The nanobody covered a mostly helical patch on a DUF4376 domain-containing protein from Lactobacillales, where leucine, isoleucine and valine side chains lay among charged and polar ones. Structures and effects on binding all came from a computational model's assessment of the interface, and none was measured.

Target sequence: MKIYIELKKLKNTLDYRILAEKMWFPGMELSHVGNTETFQESYELSLKWDKFLDSEEWNKKNSEFDPENIAVEPIRNQTILCCETKHVNILTVDKRALFIMVSELAKEVDGLISEDDMENWITANDFEKKHQAILNLTFEEANNISLKEDSVLAVINEPWESEV

Starting nanobody: DVQLQESGGGLVQAGGSLRLSCAASGSGFSGFLNGWWRQAPGKEREFVARILSDGDTVLADSVKGRFTISIDSAENTLALQMNRLKPEDTAVYYCFAGGFNEYWGQGTQVTVSS

A model of the two together, with the target as the first chain:
Amino acid sequence: MKIYIELKKLKNTLDYRILAEKMWFPGMELSHVGNTETFQESYELSLKWDKFLDSEEWNKKNSEFDPENIAVEPIRNQTILCCETKHVNILTVDKRALFIMVSELAKEVDGLISEDDMENWITANDFEKKHQAILNLTFEEANNISLKEDSVLAVINEPWESEV
Amino acid sequence: DVQLQESGGGLVQAGGSLRLSCAASGSGFSGFLNGWWRQAPGKEREFVARILSDGDTVLADSVKGRFTISIDSAENTLALQMNRLKPEDTAVYYCFAGGFNEYWGQGTQVTVSS
Repeated sequence: MKIYIELKKLKNTLDYRILAEKMWFPGMELSHVGNTETFQESYELSLKWDKFLDSEEWNKKNSEFDPENIAVEPIRNQTILCCETKHVNILTVDKRALFIMVSELAKEVDGLISEDDMENWITANDFEKKHQAILNLTFEEANNISLKEDSVLAVINEPWESEV
Repeated sequence: DVQLQESGGGLVQAGGSLRLSCAASGSGFSGFLNGWWRQAPGKEREFVARILSDGDTVLADSVKGRFTISIDSAENTLALQMNRLKPEDTAVYYCFAGGFNEYWGQGTQVTVSS
């Protein structure tokens, strides 16, 4: 999943750990690429909630869903930020996390947001209204939905499996 | 693609009841997050109720004890039972169906006269 942000302000004061705790929860086990300096100077960051270290429920599920990577990088000569997940179909907890990252970054850089490959642009406020059903979820609610989604997706056969 | 259609709105006297229904086309309410939101004239859209995949429900404080949310599996519909309606419940009510994609209905008007 890819979401784009207009980079209007070059100054970034966000702390990557504080951002990650907003995206998931305070005190979460975090893996990251980048640090405070490189994130604030270059907008390069990859964040991952180490859910198998933090969650007994995830650890016991033997899930095929690895922890999702949620990343930001500058593109088009540092005029656009690209926020992305590794997979197109992601769990609700990681979708919520992506939307929080996008909203926080767009407010920080005073930028518009595009969800359609930079064809249409909306304000951060309109983005939050559009996605308020996901953003209104607590972490616990989003995580509980995701535990159910994982069970359903694990039951969905690959196309070649149904040919036996 | 899912299309949502609300019904059951209308004019009701304060203290009355209404039942809103939301019918879904396509995959229906197969997602794990379904709910109702409302928007009064000149105000922002606000949360009313949601039902999660495990059957747990959450209601806004302003409607607790008066409203009930449910899914009718046989009819594949999302319902909002609204009791003891007040003038401040007057709004357009939107249904939401969530899964991998997010879908909103077009809304149904509820008007509560004093």

Residues are numbered sequentially along each chain, without an antibody numbering scheme. In the starting model, the binder's CDR1 lay against target Leu137 and the stretch from Lys148 to Val152, and Arg50 in CDR2 formed a salt bridge with target Glu141. CDR3 hydrogen-bonded to target Lys95 and His131, while framework residues covered Gln132, Ala133 and Asn136. Every mutation was in the binder, and each variant was built on and compared with the baseline, the best design up to that point.

Phe96 to Met, in CDR3, was predicted to weaken binding greatly. The phenylalanine had rested on target Ala133, and the variant could not be placed reliably. A flexible chain may have supported this spot less well than a ring, at least among the starting neighbours. The baseline was kept.

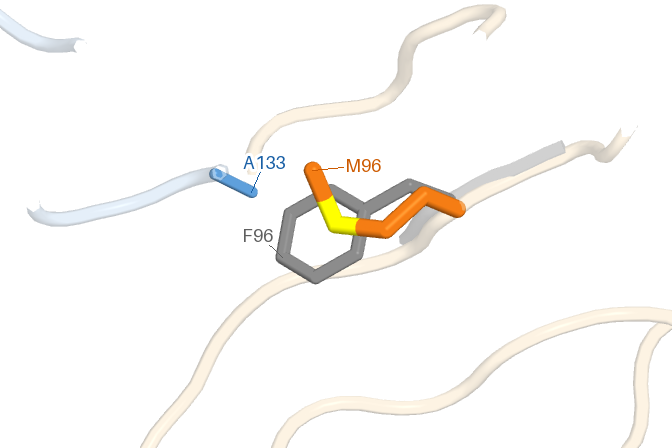
Phe96 to Met near target Ala133, laid onto the earlier pose, with the old side chain gray, the new one orange and the target blue. Only one of the repeated predictions is pictured each time, with dashes for its possible hydrogen bonds; the text counts only contacts that most of the models share.

Leu33 to Phe, Ser53 to Val and Asn101 to Ser were together predicted to strengthen binding. In CDR1, Leu33 had reached only target Leu137, whereas the larger ring also met Ala133, Ile134 and Ile145. Val53 in CDR2 gained a contact with target Lys148, and position 101 still only grazed Lys95. Binder Phe100 also left target Asn89 and picked up Glu149, Val152 and Ile156. Fuller coverage of nonpolar surface was a plausible cause, though no mutation was isolated. All three were carried forward.

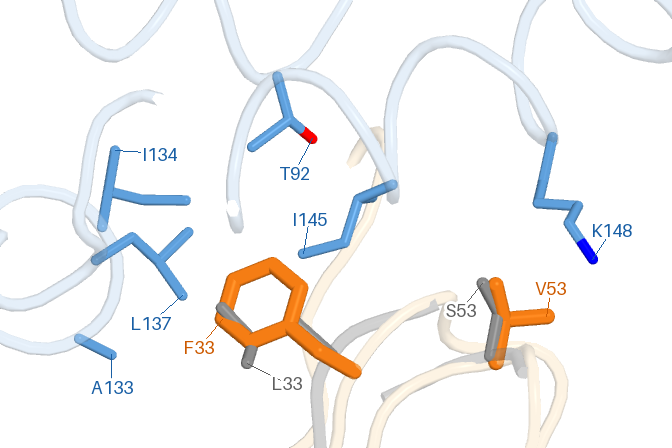
Leu33 to Phe and Ser53 to Val, with target Ala133, Ile134, Leu137, Ile145 and Lys148.

Leu52 to Ile, in CDR2, was predicted to be harmless but no real help. Isoleucine kept the contact with target Ile145 and added Glu141, and neighbouring Val53 reached Ile145 too. The two similarly sized hydrophobic side chains seemed interchangeable here, and the baseline stayed.

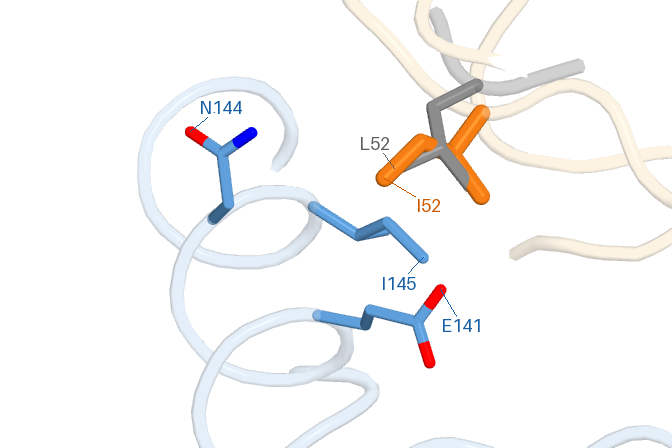
Leu52 to Ile, with target Glu141, Asn144 and Ile145.

With Gly99 to Asp, in CDR3, the modelled interaction got weaker. The backbone hydrogen bond to target Lys95 survived, but binder Phe32 lost target Val152, Phe33 lost Leu137, and Arg50 lost a hydrogen bond to Asn136. New salt bridges from binder Asp54 and Asp56 to target Lys148 did not compensate. Adding a side chain, particularly an acidic one near target Glu149, may have nudged the loops out of place. The mutation was dropped.

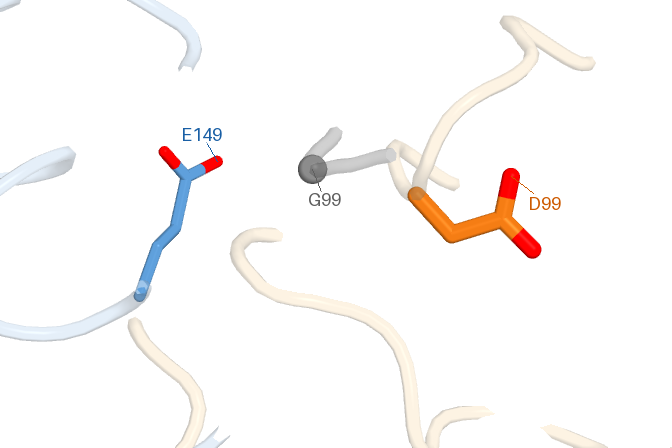
Gly99 to Asp, with target Glu149.

Val53 to Ser, Val58 to Ala and Gly99 to Ser were predicted to destabilize the complex severely. The smaller CDR2 residues gave up a contact with target Lys148 and a marginal one with Glu141, respectively. Ser99 held the backbone bond to target Lys95, but binder Phe32 came off Ile145 and Lys148. The same salt bridges to Lys148 appeared, again alongside poorer aromatic packing. None of the three was kept.

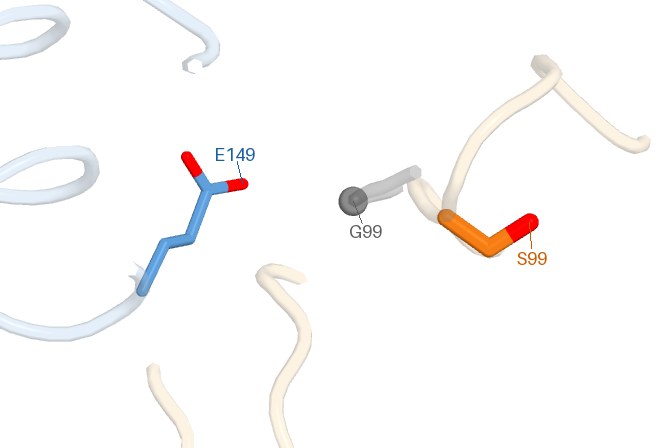
Gly99 to Ser, with target Glu149.

The combination of Asp54 to Leu, Gly99 to His and Ser101 to Thr was predicted to be very harmful. No dependable pose emerged, and the baseline stood. Asp54 and Ser101 had made little or no contact, so a bulky ring at position 99, where the backbone met target Lys95, was the likeliest suspect.

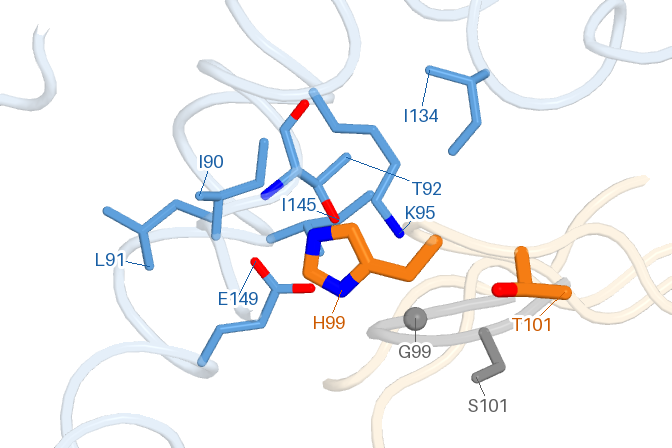
Gly99 to His and Ser101 to Thr, laid onto the earlier pose, with target residues including Thr92, Lys95 and Glu149.

Val58 to Asn, Gly99 to Ser and Phe100 to Arg were predicted to weaken binding sharply. The variant's position on the target was uncertain, and it was discarded. Phe100 had lain against target Glu149, Val152, Leu153 and Ile156, a mainly nonpolar surface that probably suited a charged arginine poorly. The other two mutations could have contributed.

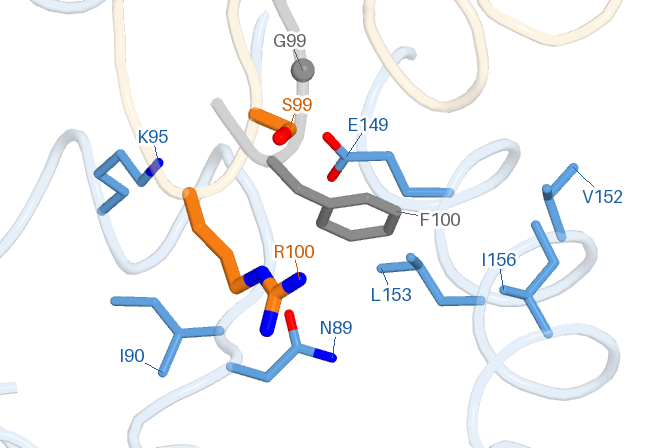
Phe100 to Arg and Gly99 to Ser, with target residues including Lys95, Val152, Leu153 and Ile156.

For Phe32 to Leu, Asp54 to Val and Val58 to Ile, the modelled interaction got much weaker. The Phe32 ring in CDR1 had spanned target Ile145, Lys148, Glu149 and Val152, while the two CDR2 positions had hardly touched the target. Leucine may have fitted that helix face less well, but there was no trustworthy pose to check. The baseline was unchanged.

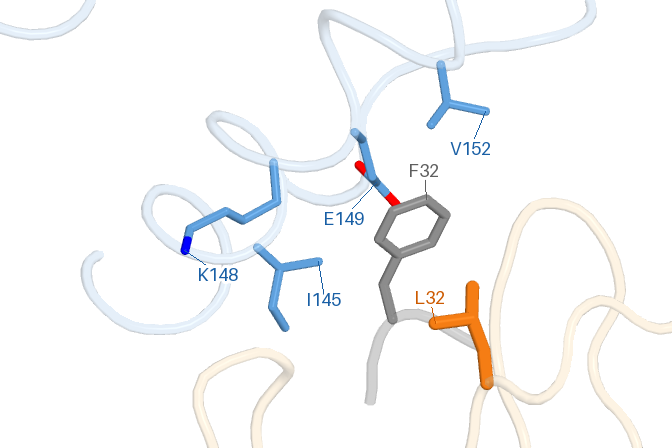
Phe32 to Leu, laid onto the earlier pose, with target Ile145, Lys148, Glu149 and Val152.

Gly55 to Val, in CDR2, was predicted to stabilize the complex. Neither residue made a steady contact in this comparison, and the only gain was a hydrogen bond from framework Arg45 to target Gln132. The contacts did not explain the result well, although valine may have restricted the loop's flexibility. This variant became the baseline.

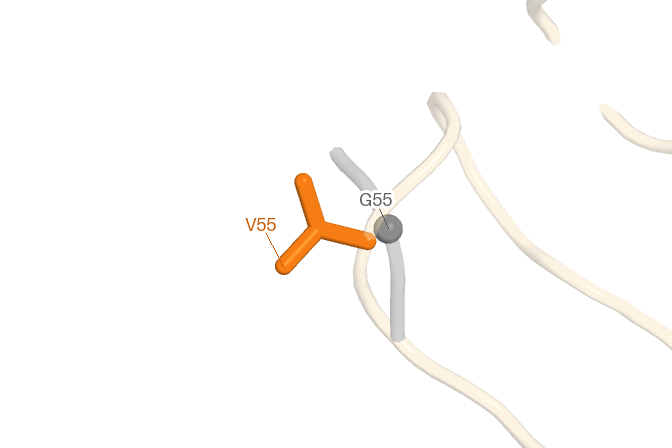
Gly55 to Val, with no target residue close enough to be drawn.

Phe32 to Gly, Arg50 to Tyr and Glu102 to Leu were predicted to be highly harmful. The mutations removed the CDR1 ring, the charge paired with target Glu141, and the CDR3 side chain that hydrogen-bonded to His131. Any of these losses might have accounted for the lack of a reliable pose, and the variant was set aside.

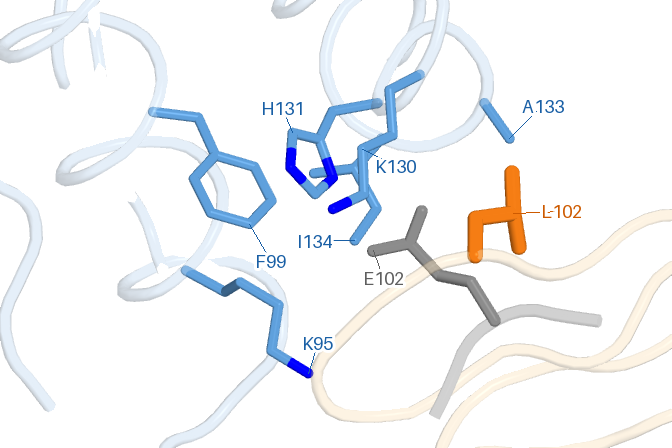
Glu102 to Leu, with target residues including Lys95, His131 and Ile134.

With Asn34 to Met, Leu52 to Ile and Phe96 to Met, the modelled interaction got stronger. Met34 in CDR1, like the asparagine, made no steady target contact. Ile52 touched target Glu141 and Ile145, where leucine in this baseline had touched only Glu141, and Met96 took over the contact with Ala133. Binder Val55 gained target Asn144 as Val53 lost Lys148. On their own, in earlier baselines, Met96 had been predicted to be very harmful and Ile52 neutral. The surrounding residues therefore seemed to matter, though the contacts did not show which ones. All three mutations entered the baseline.

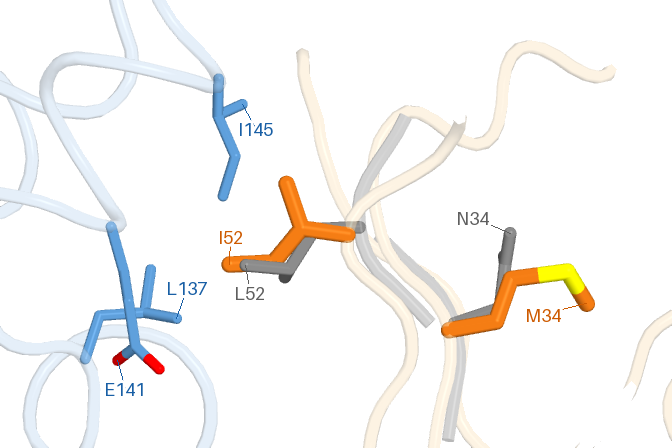
Leu52 to Ile and Asn34 to Met, with target Leu137, Glu141 and Ile145.

Arg50 to Glu, Val55 to Phe and Phe100 to Leu were predicted to destabilize the complex greatly. Arg50 had hydrogen-bonded to target Asn136, leaned on Leu137 and paired with Glu141. Glutamate lost all of this and put a negative charge beside Glu141, which was probably repulsive. Phe55 kept target Asn144 but lost Lys148, and the smaller Leu100 no longer reached Glu149 or Ile156. None was retained.

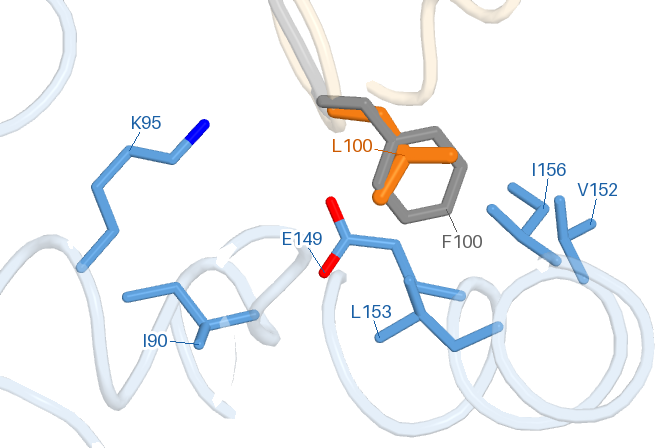
Phe100 to Leu, with target residues including Glu149, Val152, Leu153 and Ile156.

Phe33 to Asn, Arg50 to Leu and Gly99 to Leu were predicted to weaken binding drastically. The variant had no convincing pose and was dropped. A polar amide had replaced the ring on target Ile134, Leu137 and Ile145, the partner for Glu141 was gone, and position 99 had gained bulk. Each was a plausible cause.

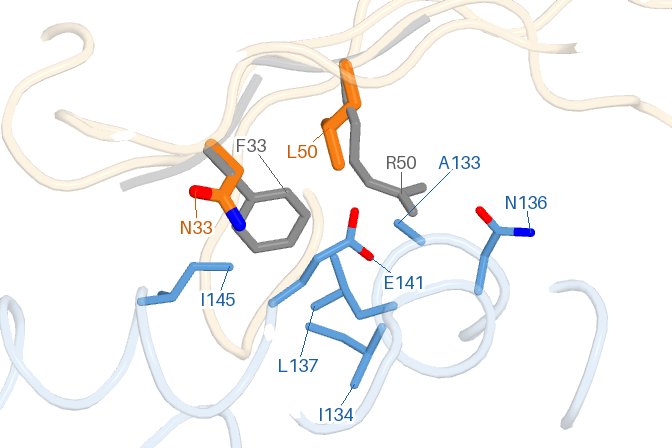
Arg50 to Leu and Phe33 to Asn, laid onto the earlier pose, with target residues including Asn136, Leu137, Glu141 and Ile145.

Under Arg50 to Ser, Asp54 to Thr and Gly99 to Tyr, the modelled interaction became far weaker. The binder's placement was again uncertain, and the baseline remained. Asp54 had only brushed target Lys148, so suspicion fell on a serine too short to replace arginine's bonds and a large tyrosine where there had been no side chain.

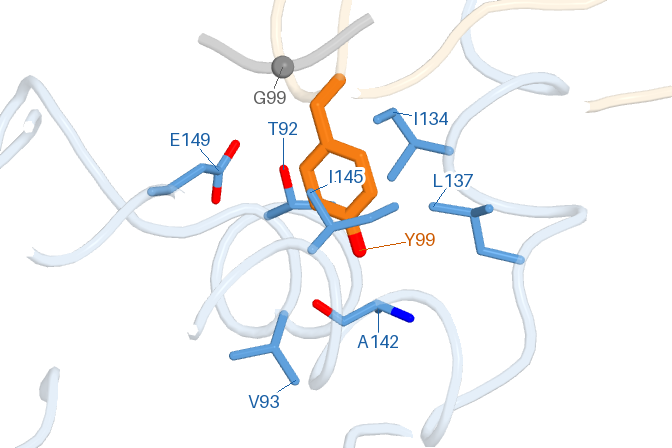
Gly99 to Tyr, laid onto the earlier pose, with target residues including Thr92, Ile134, Ile145 and Glu149.

Val55 to Ile, Val58 to Pro and Phe100 to Trp were predicted to be harmful. The CDR2 replacements kept their predecessors' contacts, and binder Asp54 gained a salt bridge with target Lys148. Trp100 held on to target Lys95 and Leu153 but traded Glu149, Val152 and Ile156 for Phe65, Asn89 and Ile90. The larger ring may have fitted the original site poorly, although proline could also have strained the backbone. The variant was not kept.

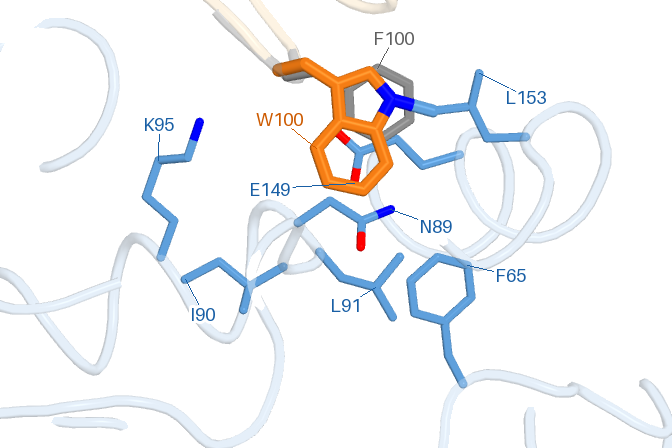
Phe100 to Trp, with target residues including Phe65, Asn89, Ile90 and Leu153.

Phe32 to Trp, Ile52 to Tyr and Val53 to Leu were predicted to destabilize the complex substantially. Trp32 exchanged target Lys148 for Ile145, Tyr52 met the same residues as isoleucine, and Leu53 reached Asn144 and Lys148. Meanwhile, binder Val55 lost target Asn144, and Arg45 no longer lay against Gln132. Three enlarged side chains may have crowded the same helix face, and the baseline stayed.

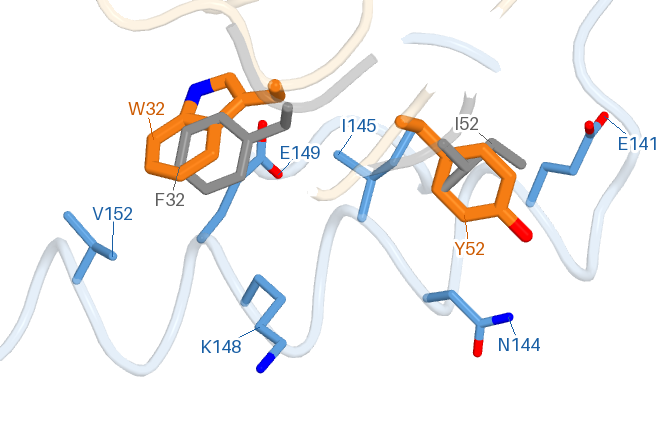
Phe32 to Trp and Ile52 to Tyr, with target residues including Glu141, Ile145, Lys148 and Val152.

The best design carried Leu33 to Phe, Asn34 to Met, Leu52 to Ile, Ser53 to Val, Gly55 to Val, Phe96 to Met and Asn101 to Ser. It had a confidently modelled interface and was predicted to bind far more strongly than the starting nanobody.

Final nanobody: DVQLQESGGGLVQAGGSLRLSCAASGSGFSGFFMGWWRQAPGKEREFVARIIVDVDTVLADSVKGRFTISIDSAENTLALQMNRLKPEDTAVYYCMAGGFSEYWGQGTQVTVSS

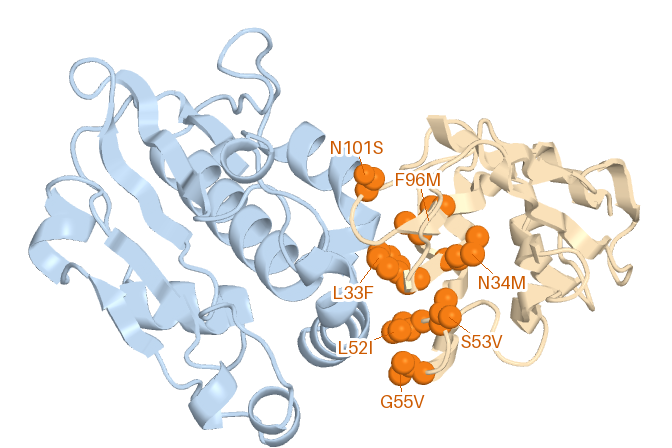
The whole final complex, with the target pale blue, the binder pale orange and side chains that differ from the start as orange spheres.

The predictions favored three phenylalanines on the target's nonpolar surface: binder Phe32 on Val152 and the adjacent Lys148 and Glu149, Phe33 on Ile134, Leu137 and Ile145, and Phe100 on Val152, Leu153 and Ile156. They also favored Arg50 facing target Asn136 and Glu141, and Gly99 beside Lys95. Modest hydrophobic side chains suited positions 52 and 55, while methionine at 96, over target Ala133, was favored only in the design that also had Met34 and Ile52. Binder Glu102 bonded to target His131, and framework Trp37, Glu44, Arg45, Phe47 and Trp104 completed the interface from Lys129 to Asn136.

The predictions disfavored every side chain tried at position 99, every replacement of Arg50, and both smaller and larger residues at 32 and 100. Most of those mutations came in combination, so their individual costs remained uncertain. Extra salt bridges to target Lys148 never made up for disturbed aromatic packing in the predicted complexes.